# Substitutions in an antibody Fv against a bacterial anticodon-binding domain

The target is a bacterial anticodon-binding domain-containing protein: MAVFPLLRNKPALVEKARGIYQQIKNMTSRLVMFDDNGNIGKRYRRQDEIGTPWCVTIDFQTLEDDTVTLRARDTGEQERVAIDNLIDRMGEGSKI

The starting antibody Fv, numbered sequentially along each chain, is: VH: QVQLVQSGAEVKKPGASVKVSCKASGYTFTEYWMNWVRQAPGQGLEWIGVIDPNKDKTWLDQKFKDRVTITVDKSTSTAYMELSSLRSEDTAVYYCARLDPGYMYIDYWGQGTLVTVSS VL: EIVLTQSPATLSLSPGERATLSCRASESGNYYGIFLFNWFQQKPGQPPKLLIHATDELASGVPSRFSGSGSGTDFTLTISSLEPEDFAVYFCQQIYKGIHTFGGGTKVEIK

In silico complex, binder last:
């Protein structure tokens, strides 16, 4: 799993994304990465190249309602989910 | 493939109402907000309001709040703006414009609907 | 009521020149330490096109000669070297506390 701020030059987004990254790391034993290099499109391509199954993006809507965008590599589909529901959406086997 | 297709031009008399539609396609309608913006001939852009279709929540410019109603029909992916008590100064092109609440910007605009108010 | 004042109303320049467009807000729109301040280009008969968002973020597909800056109440769009296709009207927009406000526009015209 990879966690991104939408925009790297916006401290509020980066700080929120780092906080969510730490929360997710505490909720699972799976590899969780933080990536704020380049723009969002370059980050998606970088993660697709190494086979990362899930990407989480923190945006301005996240600041308002604590929802994030969850993107599945295999389908390219994305949905907006509450942070509390992330582990359930990624599957039951990802807990720990 | 995102498209916002608006209803056709309208001619109205002062005191009447107009309802402009905006049919969205090519995206998940409830994940984006819909702005309404107007432009009088030779003039600048004027914000009317915005709706979050998922929460059915609206924000309106104070100068329109008593005359405008913004609604959506989620089953047809269509947004509506109704402006009542029309005046000649309401003559404008009316745009729907999709807002990405993740970026907080407008990324797609409808083709515009000319509303002419004349006696 | 929030007002955005764009200056100048008209900017007459030649291709290759630097354009500097100002936008002043009547209220500062600090949003979690960020200013949600956008810039649009409009050509005759077309809807507006996004150029800059969040003060200084270049929109996808927009040439790098466009840049944005500012904070508080004072914001600037810069075109480093005008191309023939850049002669158009430019609008600023502020988003603050659910209210969206547009400026009156700056027309950039060929000298």
């Amino acid at each position: 799993m990879a966690v991104f701020p939408l925009l790297r030059n916006k401290p509020a987004l980066v700080e929120k994304a780092r906080g969510i990254y730490q929360q997710i790391k505490n909720m699972t034993s799976r590899l969780v990465m933080f990536d704020d290099n380049g723009n969002i499109g370059k980050r998606y391509r970088r993660q697709d190249e190494i086979g990362t199954p899930w990407c989480v993006t923190i945006d301005f809507q996240t600041l308002e309602d604590d929802t994030v965008t969850l993107r599945a590599r295999d389908t390219g589909e994305q949905e907006r989910v509450a942070i509390d529901n992330l582990i359930d959406r990624m599957g039951e086997g990802s807990k720990i | 493939q995102v498209q916002l297709v608006q209803s056709g031009a309208e001619v109205k008399k002062p005191g009447a109402s107009v309802k402009v539609s905006c049919k969205a396609s090519g995206y998940t309608f409830t994940e984006y907000w819909m702005n309404w913006v107007r432009q009088a001939p030779g003039q600048g852009l004027e914000w009317i309001g915005v709706i979050d279709p998922n929460k059915d929540k609206t924000w309106l410019d104070q100068k329109f709040k008593d005359r405008v109603t913004i609604t959506v029909d989620k089953s047809t992916s269509t947004a509506y703006m109704e402006l009542s008590s029309l005046r000649s100064e309401d003559t404008a092109v009316y745009y729907c414009a999709r807002l990405d609440p993740g970026y907080m910007y407008i990324d797609y605009w409808g083709q515009g609907t000319l509303v002419t108010v004349s006696s | 009521e929030i007002v955005l004042t764009q200056s100048p109303a008209t900017l007459s320049l030649s291709p290759g020149e630097r354009a500097t467009l100002s936008c002043r807000a009547s209220e500062s729109g600090n949003y979690y330490g960020i200013f949600l301040f956008n810039w649009f280009q409009q050509k005759p008969g077309q809807p507006p096109k996004l150029l800059i968002h969040a003060t200084d973020e270049l929109a996808s597909g927009v040439p790098s000669r466009f840049s944005g800056s500012g904070s508080g109440t004072d914001f600037t769009l810069t075109i480093s070297s005008l191309e023939p296709e850049d002669f158009a009207v430019y609008f600023c927009q502020q988003i603050y506390k659910g209210i969206h406000t547009f400026g009156g526009g700056t027309k950039v015209e060929i000298k």

All structures here are computer models, and the binding outcomes are predicted from them rather than measured.

## Heavy-chain tyrosine 103 to histidine

Tyr103, in CDR-H3, rests against Leu6 in a target loop. What does a smaller, more polar ring do?

The mutant is computed to be on par with the starting design, which remains the template. His103 still meets Leu6, suggesting that either ring can cover it, though heavy-chain Lys55 loses its salt bridge to target Asp65.

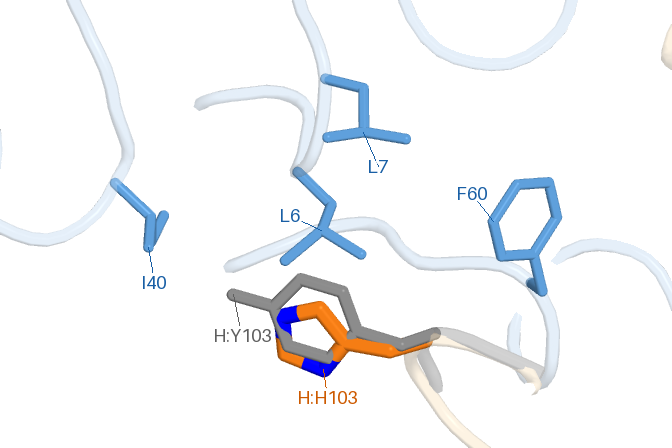
Heavy-chain tyrosine 103 to histidine near target Leu6 and Phe60, with the old side chain gray, the new one orange and target residues blue. Each close-up shows one of several predicted models, with close polar atoms joined by dashes; the text counts only contacts that most of the models share.

## Heavy-chain proline 101 to valine and tyrosine 103 to leucine

Pro101 lies against target Gln61, and Tyr103 against Leu6. How do two aliphatic replacements fare?

The pair is computed to be strongly unfavorable, and the mutant cannot be reliably placed on the target. Losing proline's rigidity or tyrosine's flat surface could be responsible.

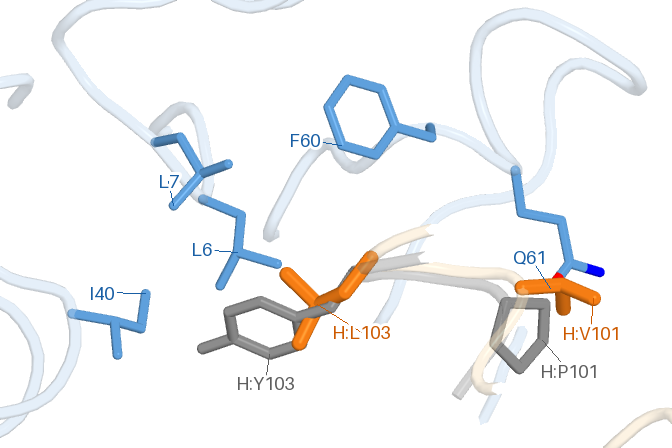
Heavy-chain proline 101 to valine and tyrosine 103 to leucine, near target Gln61 and Leu6.

## Light-chain tyrosine 32 to asparagine and alanine 54 to proline

Tyr32, in CDR-L1, leans on target Leu63 and hydrogen-bonds to its backbone. Ala54, in CDR-L2, bonds through its own backbone to target Lys10. What happens when both change?

This mutant badly underperforms in silico, with no dependable binding geometry. Asparagine offers less nonpolar surface, and proline restricts the backbone and removes its amide hydrogen; either might matter.

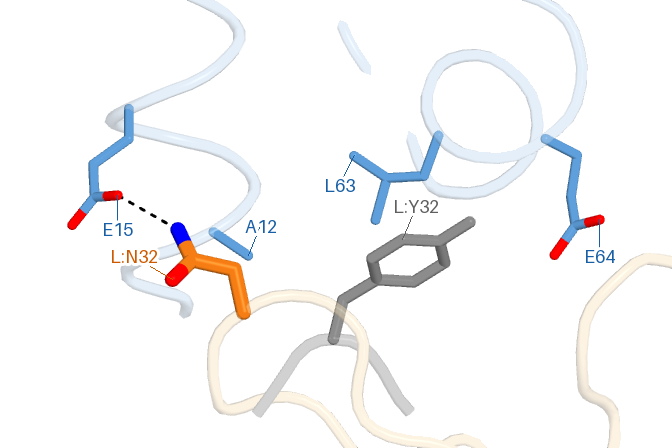
Light-chain tyrosine 32 to asparagine, near target Leu63 and Glu64.

## Heavy-chain glycine 102 to leucine; light-chain leucine 36 to tyrosine

Both residues meet Phe60 in a target helix, Gly102 through a backbone-to-backbone hydrogen bond and Leu36 through its side chain. What does added bulk do here?

It is expected to reduce affinity sharply. No clear complex emerges, perhaps because one or both side chains crowd Phe60.

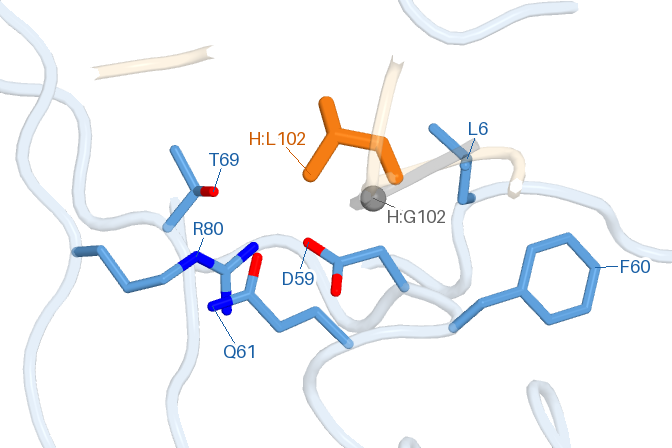
Heavy-chain glycine 102 to leucine, near target Asp59, Phe60 and Gln61.

## Heavy-chain glycine 102 to alanine; light-chain glutamate 57 to aspartate

Gly102 bonds to target Phe60, while Glu57, in CDR-L2, touches target Leu7 and Lys10 and forms a salt bridge with the lysine. What comes of adding a carbon to one and removing a carbon from the other?

The combination is computed to be highly unfavorable, and its placement is uncertain. The shorter aspartate may reach the target loop poorly, but its effect cannot be separated from alanine's.

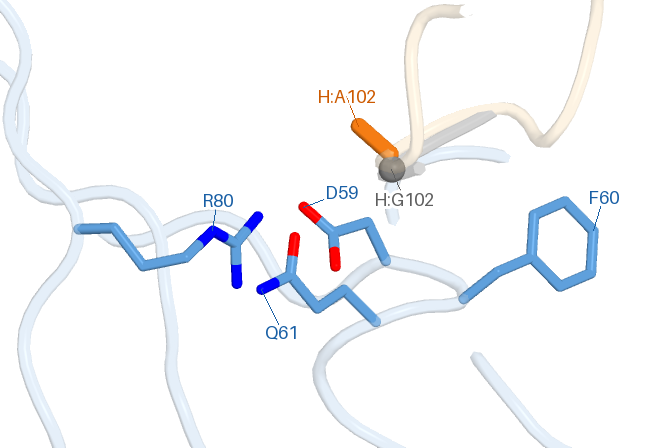
Heavy-chain glycine 102 to alanine, near target Asp59 and Phe60.

## Heavy-chain glycine 102 to serine and tyrosine 103 to asparagine; light-chain tyrosine 31 to aspartate and leucine 36 to isoleucine

Gly102 and Leu36 engage target Phe60, Tyr103 covers Leu6, and Tyr31 touches and hydrogen-bonds to Glu64. How does a more polar surface perform?

It underperforms by a wide margin in silico, without settling into a credible complex. Two rings disappear and an acid arrives where it could repel Glu64, so several causes are plausible.

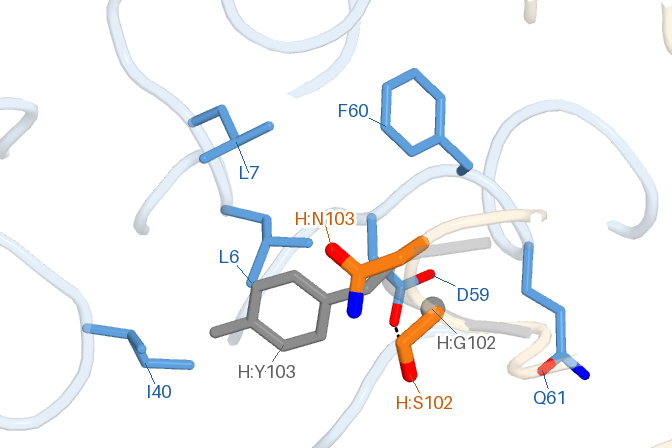
Heavy-chain glycine 102 to serine and tyrosine 103 to asparagine, near target Phe60 and Leu6.

## Heavy-chain glycine 102 to serine; light-chain leucine 36 to lysine

Gly102 and Leu36 both contact target Phe60. What is the effect of a hydroxyl and a positive charge here?

The mutant is expected to reduce affinity, though less drastically than the previous one. Its position is unresolved; burying lysine's charge against a nonpolar ring could be costly, and serine may contribute.

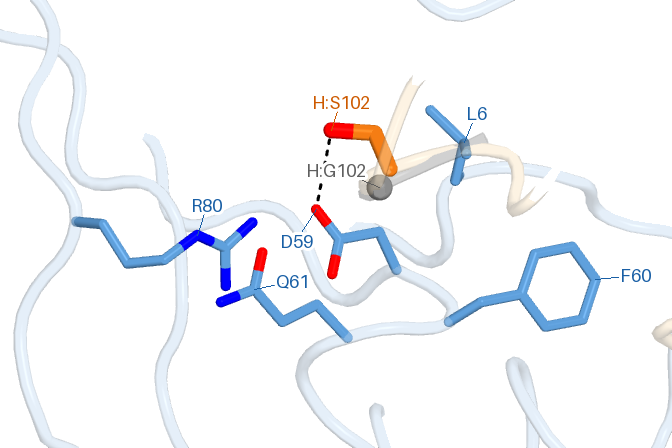
Heavy-chain glycine 102 to serine, near target Asp59 and Phe60.

## Heavy-chain glycine 102 to valine

Gly102 brings the CDR-H3 backbone within hydrogen-bonding distance of target Phe60. What does valine do on its own?

This substitution is computed to be severely unfavorable and leaves no trustworthy binding mode. Valine branches right beside the backbone, so it probably obstructs that close approach or distorts the loop.

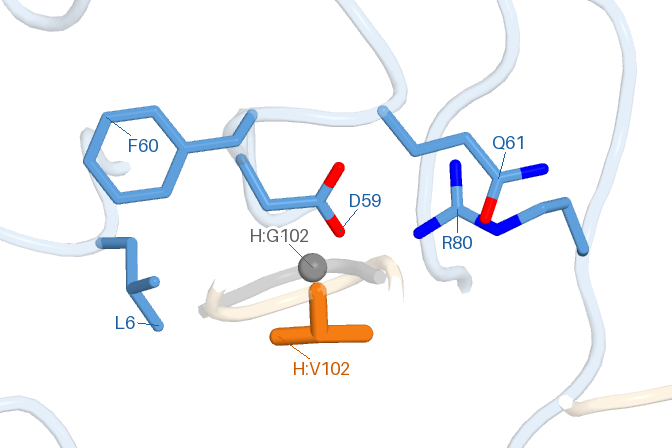
Heavy-chain glycine 102 to valine, near target Asp59, Phe60 and Gln61.

## Heavy-chain glutamate 31 to aspartate, glycine 102 to leucine and tyrosine 103 to threonine; light-chain glutamate 57 to aspartate

Glu31, in CDR-H1, grazes Gln78 and Glu79 on a target strand. Gly102 meets target Phe60, Tyr103 meets Leu6, and Glu57 meets Leu7 and Lys10. How do these substitutions combine?

In silico, the mutant greatly underperforms the template and cannot be docked with confidence. Given the valine result, bulk at 102 is a reasonable suspect, though not the only one.

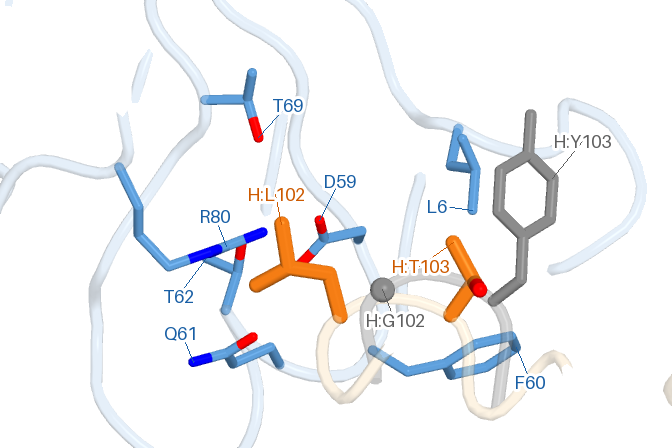
Heavy-chain glycine 102 to leucine and tyrosine 103 to threonine, laid onto the template's pose near target Phe60 and Leu6.

## Light-chain glycine 98 to lysine

Gly98, in CDR-L3, has no consistent contact with the target. What does a long, positive side chain do here?

The substitution is expected to enhance affinity, and this mutant becomes the template. Lys98 forms a salt bridge with Glu64 on the target helix, while the bridge from heavy-chain Lys55 to target Asp65 disappears. The gain likely comes from reaching a complementary charge from a previously unused position.

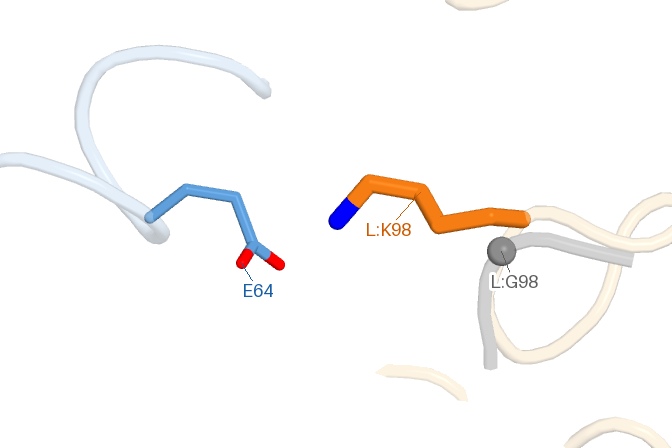
Light-chain glycine 98 to lysine, near target Glu64.

## Light-chain tyrosine 31 to phenylalanine and glutamate 57 to asparagine

Tyr31 sits against target Phe60 and Glu64, hydrogen-bonding to the latter. Glu57 touches target Leu7 and pairs with Lys10. What follows from removing a hydroxyl and a charge?

The mutant outperforms the template in silico, and both substitutions carry forward. Phe31 keeps the ring contacts without the hydrogen bond. Asn57 stays against Leu7 and trades the salt bridge for hydrogen bonds to target Asn9 and Lys10. Light-chain Asp56 also gains a bond to Asn9, and light-chain Ala54 now touches Phe60. This richer polar network may explain the gain, although neither substitution is tested alone.

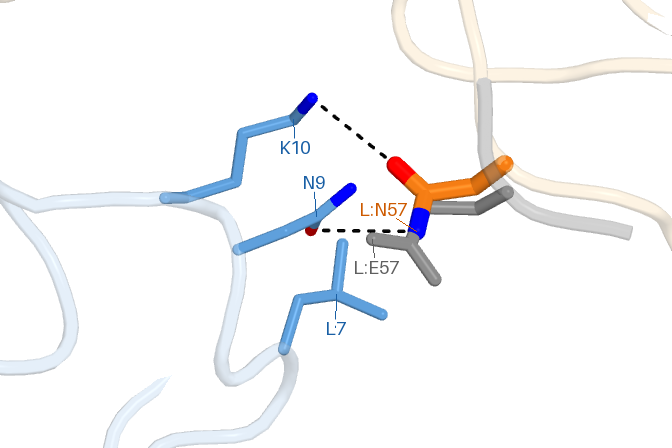
Light-chain glutamate 57 to asparagine, near target Leu7, Asn9 and Lys10.

## Heavy-chain tyrosine 103 to isoleucine; light-chain tyrosine 32 to histidine, leucine 36 to alanine and aspartate 56 to isoleucine

Tyr103, Tyr32 and Leu36 contact target Leu6, Leu63 and Phe60, respectively. Asp56 hydrogen-bonds to target Asn9 and forms a salt bridge with Lys10. How does the interface respond?

A steep reduction in affinity is expected, and no convincing complex forms. Isoleucine cannot reproduce aspartate's polar bonds and alanine covers less than leucine, so losses may accumulate.

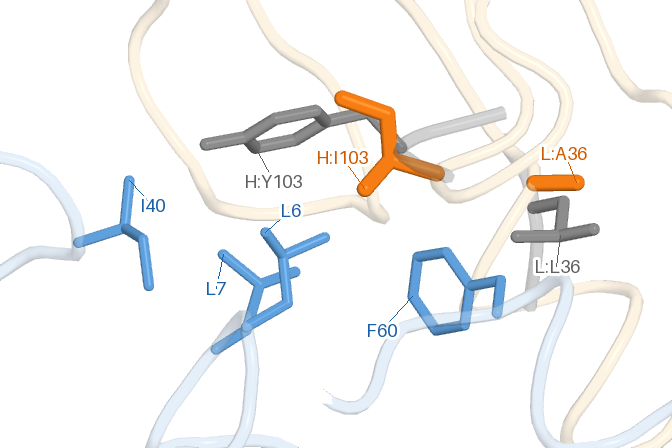
Heavy-chain tyrosine 103 to isoleucine and light-chain leucine 36 to alanine, laid onto the template's pose near target Leu6 and Phe60.

## Heavy-chain aspartate 100 to glutamate and glycine 102 to proline; light-chain asparagine 57 to aspartate and lysine 98 to arginine

Asp100 has no persistent target contact, while Gly102 bonds to target Phe60, Asn57 to Asn9 and Lys10, and Lys98 to Glu64. What do three close analogues and a proline do?

Together they are computed to be very unfavorable, leaving the binding geometry undefined. Proline could disrupt the backbone bond to Phe60, though the other substitutions may share responsibility.

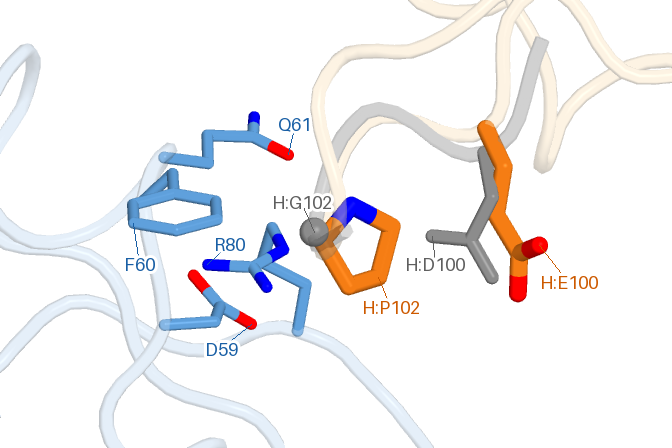
Heavy-chain aspartate 100 to glutamate and glycine 102 to proline, near target Asp59 and Phe60.

## Heavy-chain glycine 102 to alanine and methionine 104 to glutamine

Gly102 bonds to the backbone of target Phe60, and Met104 nestles against the same residue. What do a methyl group and an amide change?

The mutant roughly matches the template in silico and is not adopted. Ala102 preserves the backbone bond and touches target Asp59, while Gln104 still meets Phe60. Light-chain Tyr32 gains contact with target Glu64 but loses its bond to Leu63, and light-chain Leu36 slips off Phe60. A methyl apparently fits here, so alanine's earlier poor showing may reflect the accompanying Asp57 or the older template.

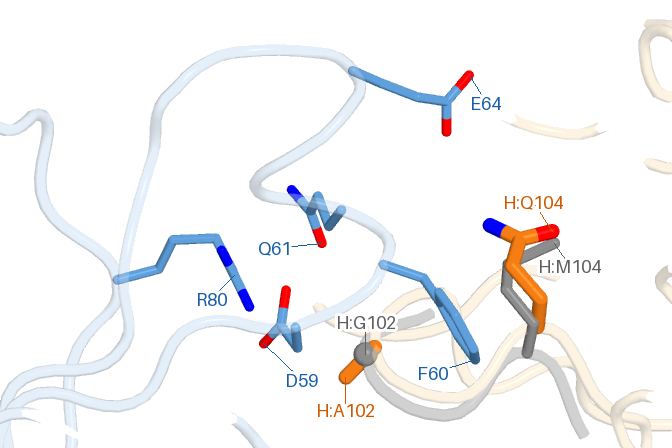
Heavy-chain glycine 102 to alanine and methionine 104 to glutamine, near target Asp59 and Phe60.

## Heavy-chain tyrosine 103 to histidine, on the current template

Tyr103 still covers target Leu6. How does histidine fare with the revised light chain?

Affinity is expected to stay about level, so the template stands. His103 keeps the Leu6 contact, suggesting the hydroxyl is dispensable, although light-chain Asn57 loses its bond to target Lys10.

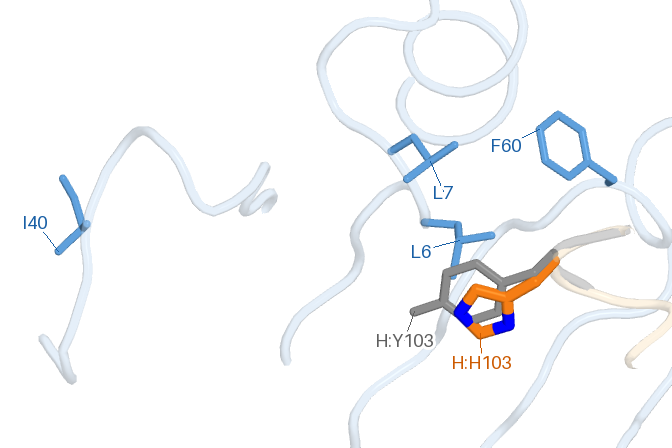
Heavy-chain tyrosine 103 to histidine, near target Leu6 and Leu7.

## Heavy-chain glutamate 31 to arginine, glycine 102 to alanine and methionine 104 to glutamine; light-chain asparagine 30 to threonine

Glu31 brushes target Gln78, Gly102 and Met104 engage Phe60, and Asn30 makes no lasting contact. What happens when the CDR-H3 pair comes with two peripheral substitutions?

The set is computed to be favorable and becomes the template. Ala102 and Gln104 repeat their earlier contacts, Arg31 only skims target Gln78, Glu79 and Arg80, and Thr30 remains unengaged. Light-chain Tyr32 again trades its bond to target Leu63 for contact with Glu64, and light-chain Ala54 leaves Phe60.

Because the CDR-H3 pair alone is neutral, Arg31 or Thr30 probably contributes. Reversing the charge near Glu79 might help, but the contacts offer no clear explanation.

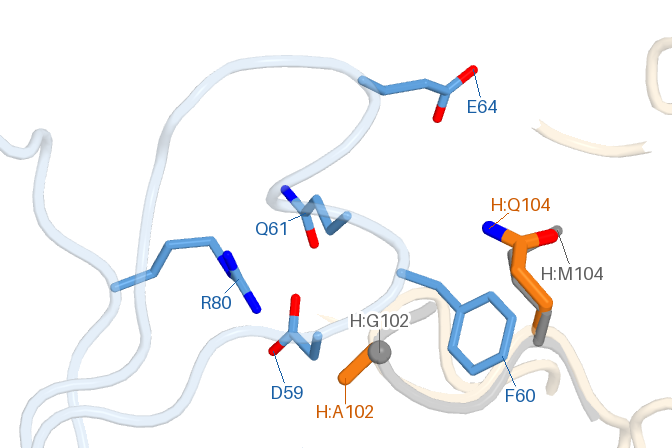
Heavy-chain glycine 102 to alanine and methionine 104 to glutamine, near target Asp59, Phe60 and Gln61.

## Heavy-chain glutamine 104 to methionine

Gln104 lies against target Phe60. What does restoring methionine do?

The reversion is computed to be neutral, and glutamine stays. Met104 also contacts Phe60, suggesting that a long, flexible side chain matters more than the chemistry of its tip.

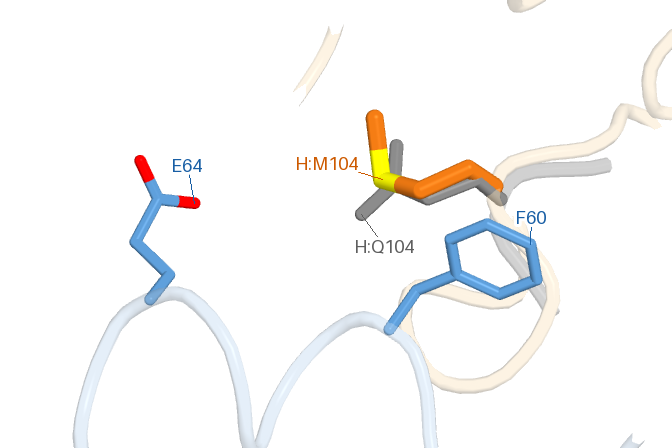
Heavy-chain glutamine 104 to methionine, near target Phe60 and Glu64.

## Heavy-chain tyrosine 103 to histidine; light-chain lysine 97 to asparagine

Tyr103 touches target Leu6, whereas Lys97, in CDR-L3, has no regular target partner. How does this pairing compare?

It performs about as well as the template in silico and is not kept. His103 again meets Leu6 and Asn97 stays clear of the target, which probably explains the similar result.

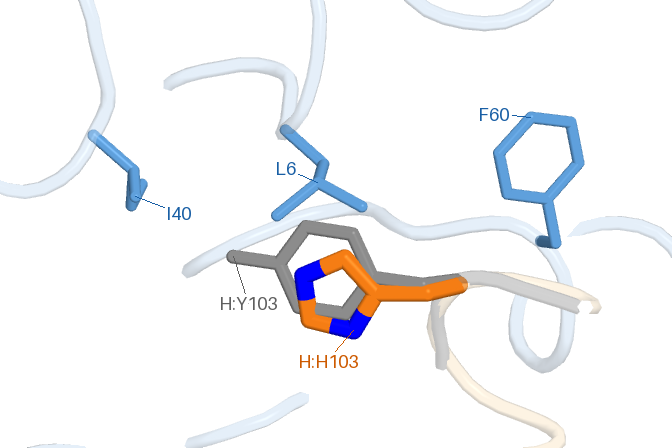
Heavy-chain tyrosine 103 to histidine, near target Leu6 and Phe60.

## The resulting design and the target's preferences

The best design carries heavy-chain Arg31, Ala102 and Gln104 with light-chain Thr30, Phe31, Asn57 and Lys98. It far outperforms the start in silico, although its interface is predicted with only moderate confidence.

Its sequence is: VH: QVQLVQSGAEVKKPGASVKVSCKASGYTFTRYWMNWVRQAPGQGLEWIGVIDPNKDKTWLDQKFKDRVTITVDKSTSTAYMELSSLRSEDTAVYYCARLDPAYQYIDYWGQGTLVTVSS VL: EIVLTQSPATLSLSPGERATLSCRASESGTFYGIFLFNWFQQKPGQPPKLLIHATDNLASGVPSRFSGSGSGTDFTLTISSLEPEDFAVYFCQQIYKKIHTFGGGTKVEIK

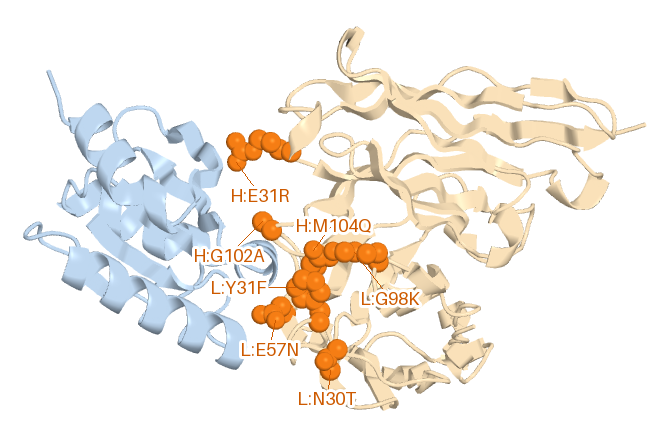
The final complex, with the target pale blue, the binder pale orange and side chains that differ from the start shown as orange spheres.

The predictions favor a binder that surrounds target Phe60 with nonpolar light-chain Phe31, Ile34 and Leu36, plus methionine or glutamine at heavy-chain 104. Heavy-chain Pro101 and a small residue at 102, glycine or alanine, supply backbone bonds to target Gln61 and Phe60. Further along that helix, light-chain Tyr32 covers Leu63, and light-chain Lys98 offers Glu64 a positive partner.

Along the target's Leu6 to Lys10 loop, the models favor tyrosine or histidine at heavy-chain 103 against Leu6, light-chain His53 against Leu7, and polar light-chain Asp56 and Asn57 bonding to Asn9 and Lys10. Light-chain Ala54 adds a backbone bond to Lys10.

The clearest thing they disfavor is valine at heavy-chain 102, and probably other bulky residues there. Losing the ring at heavy-chain 103, replacing light-chain Leu36 and putting aspartate at light-chain 57 also look risky, but those substitutions appear only in combinations, so their individual costs are uncertain.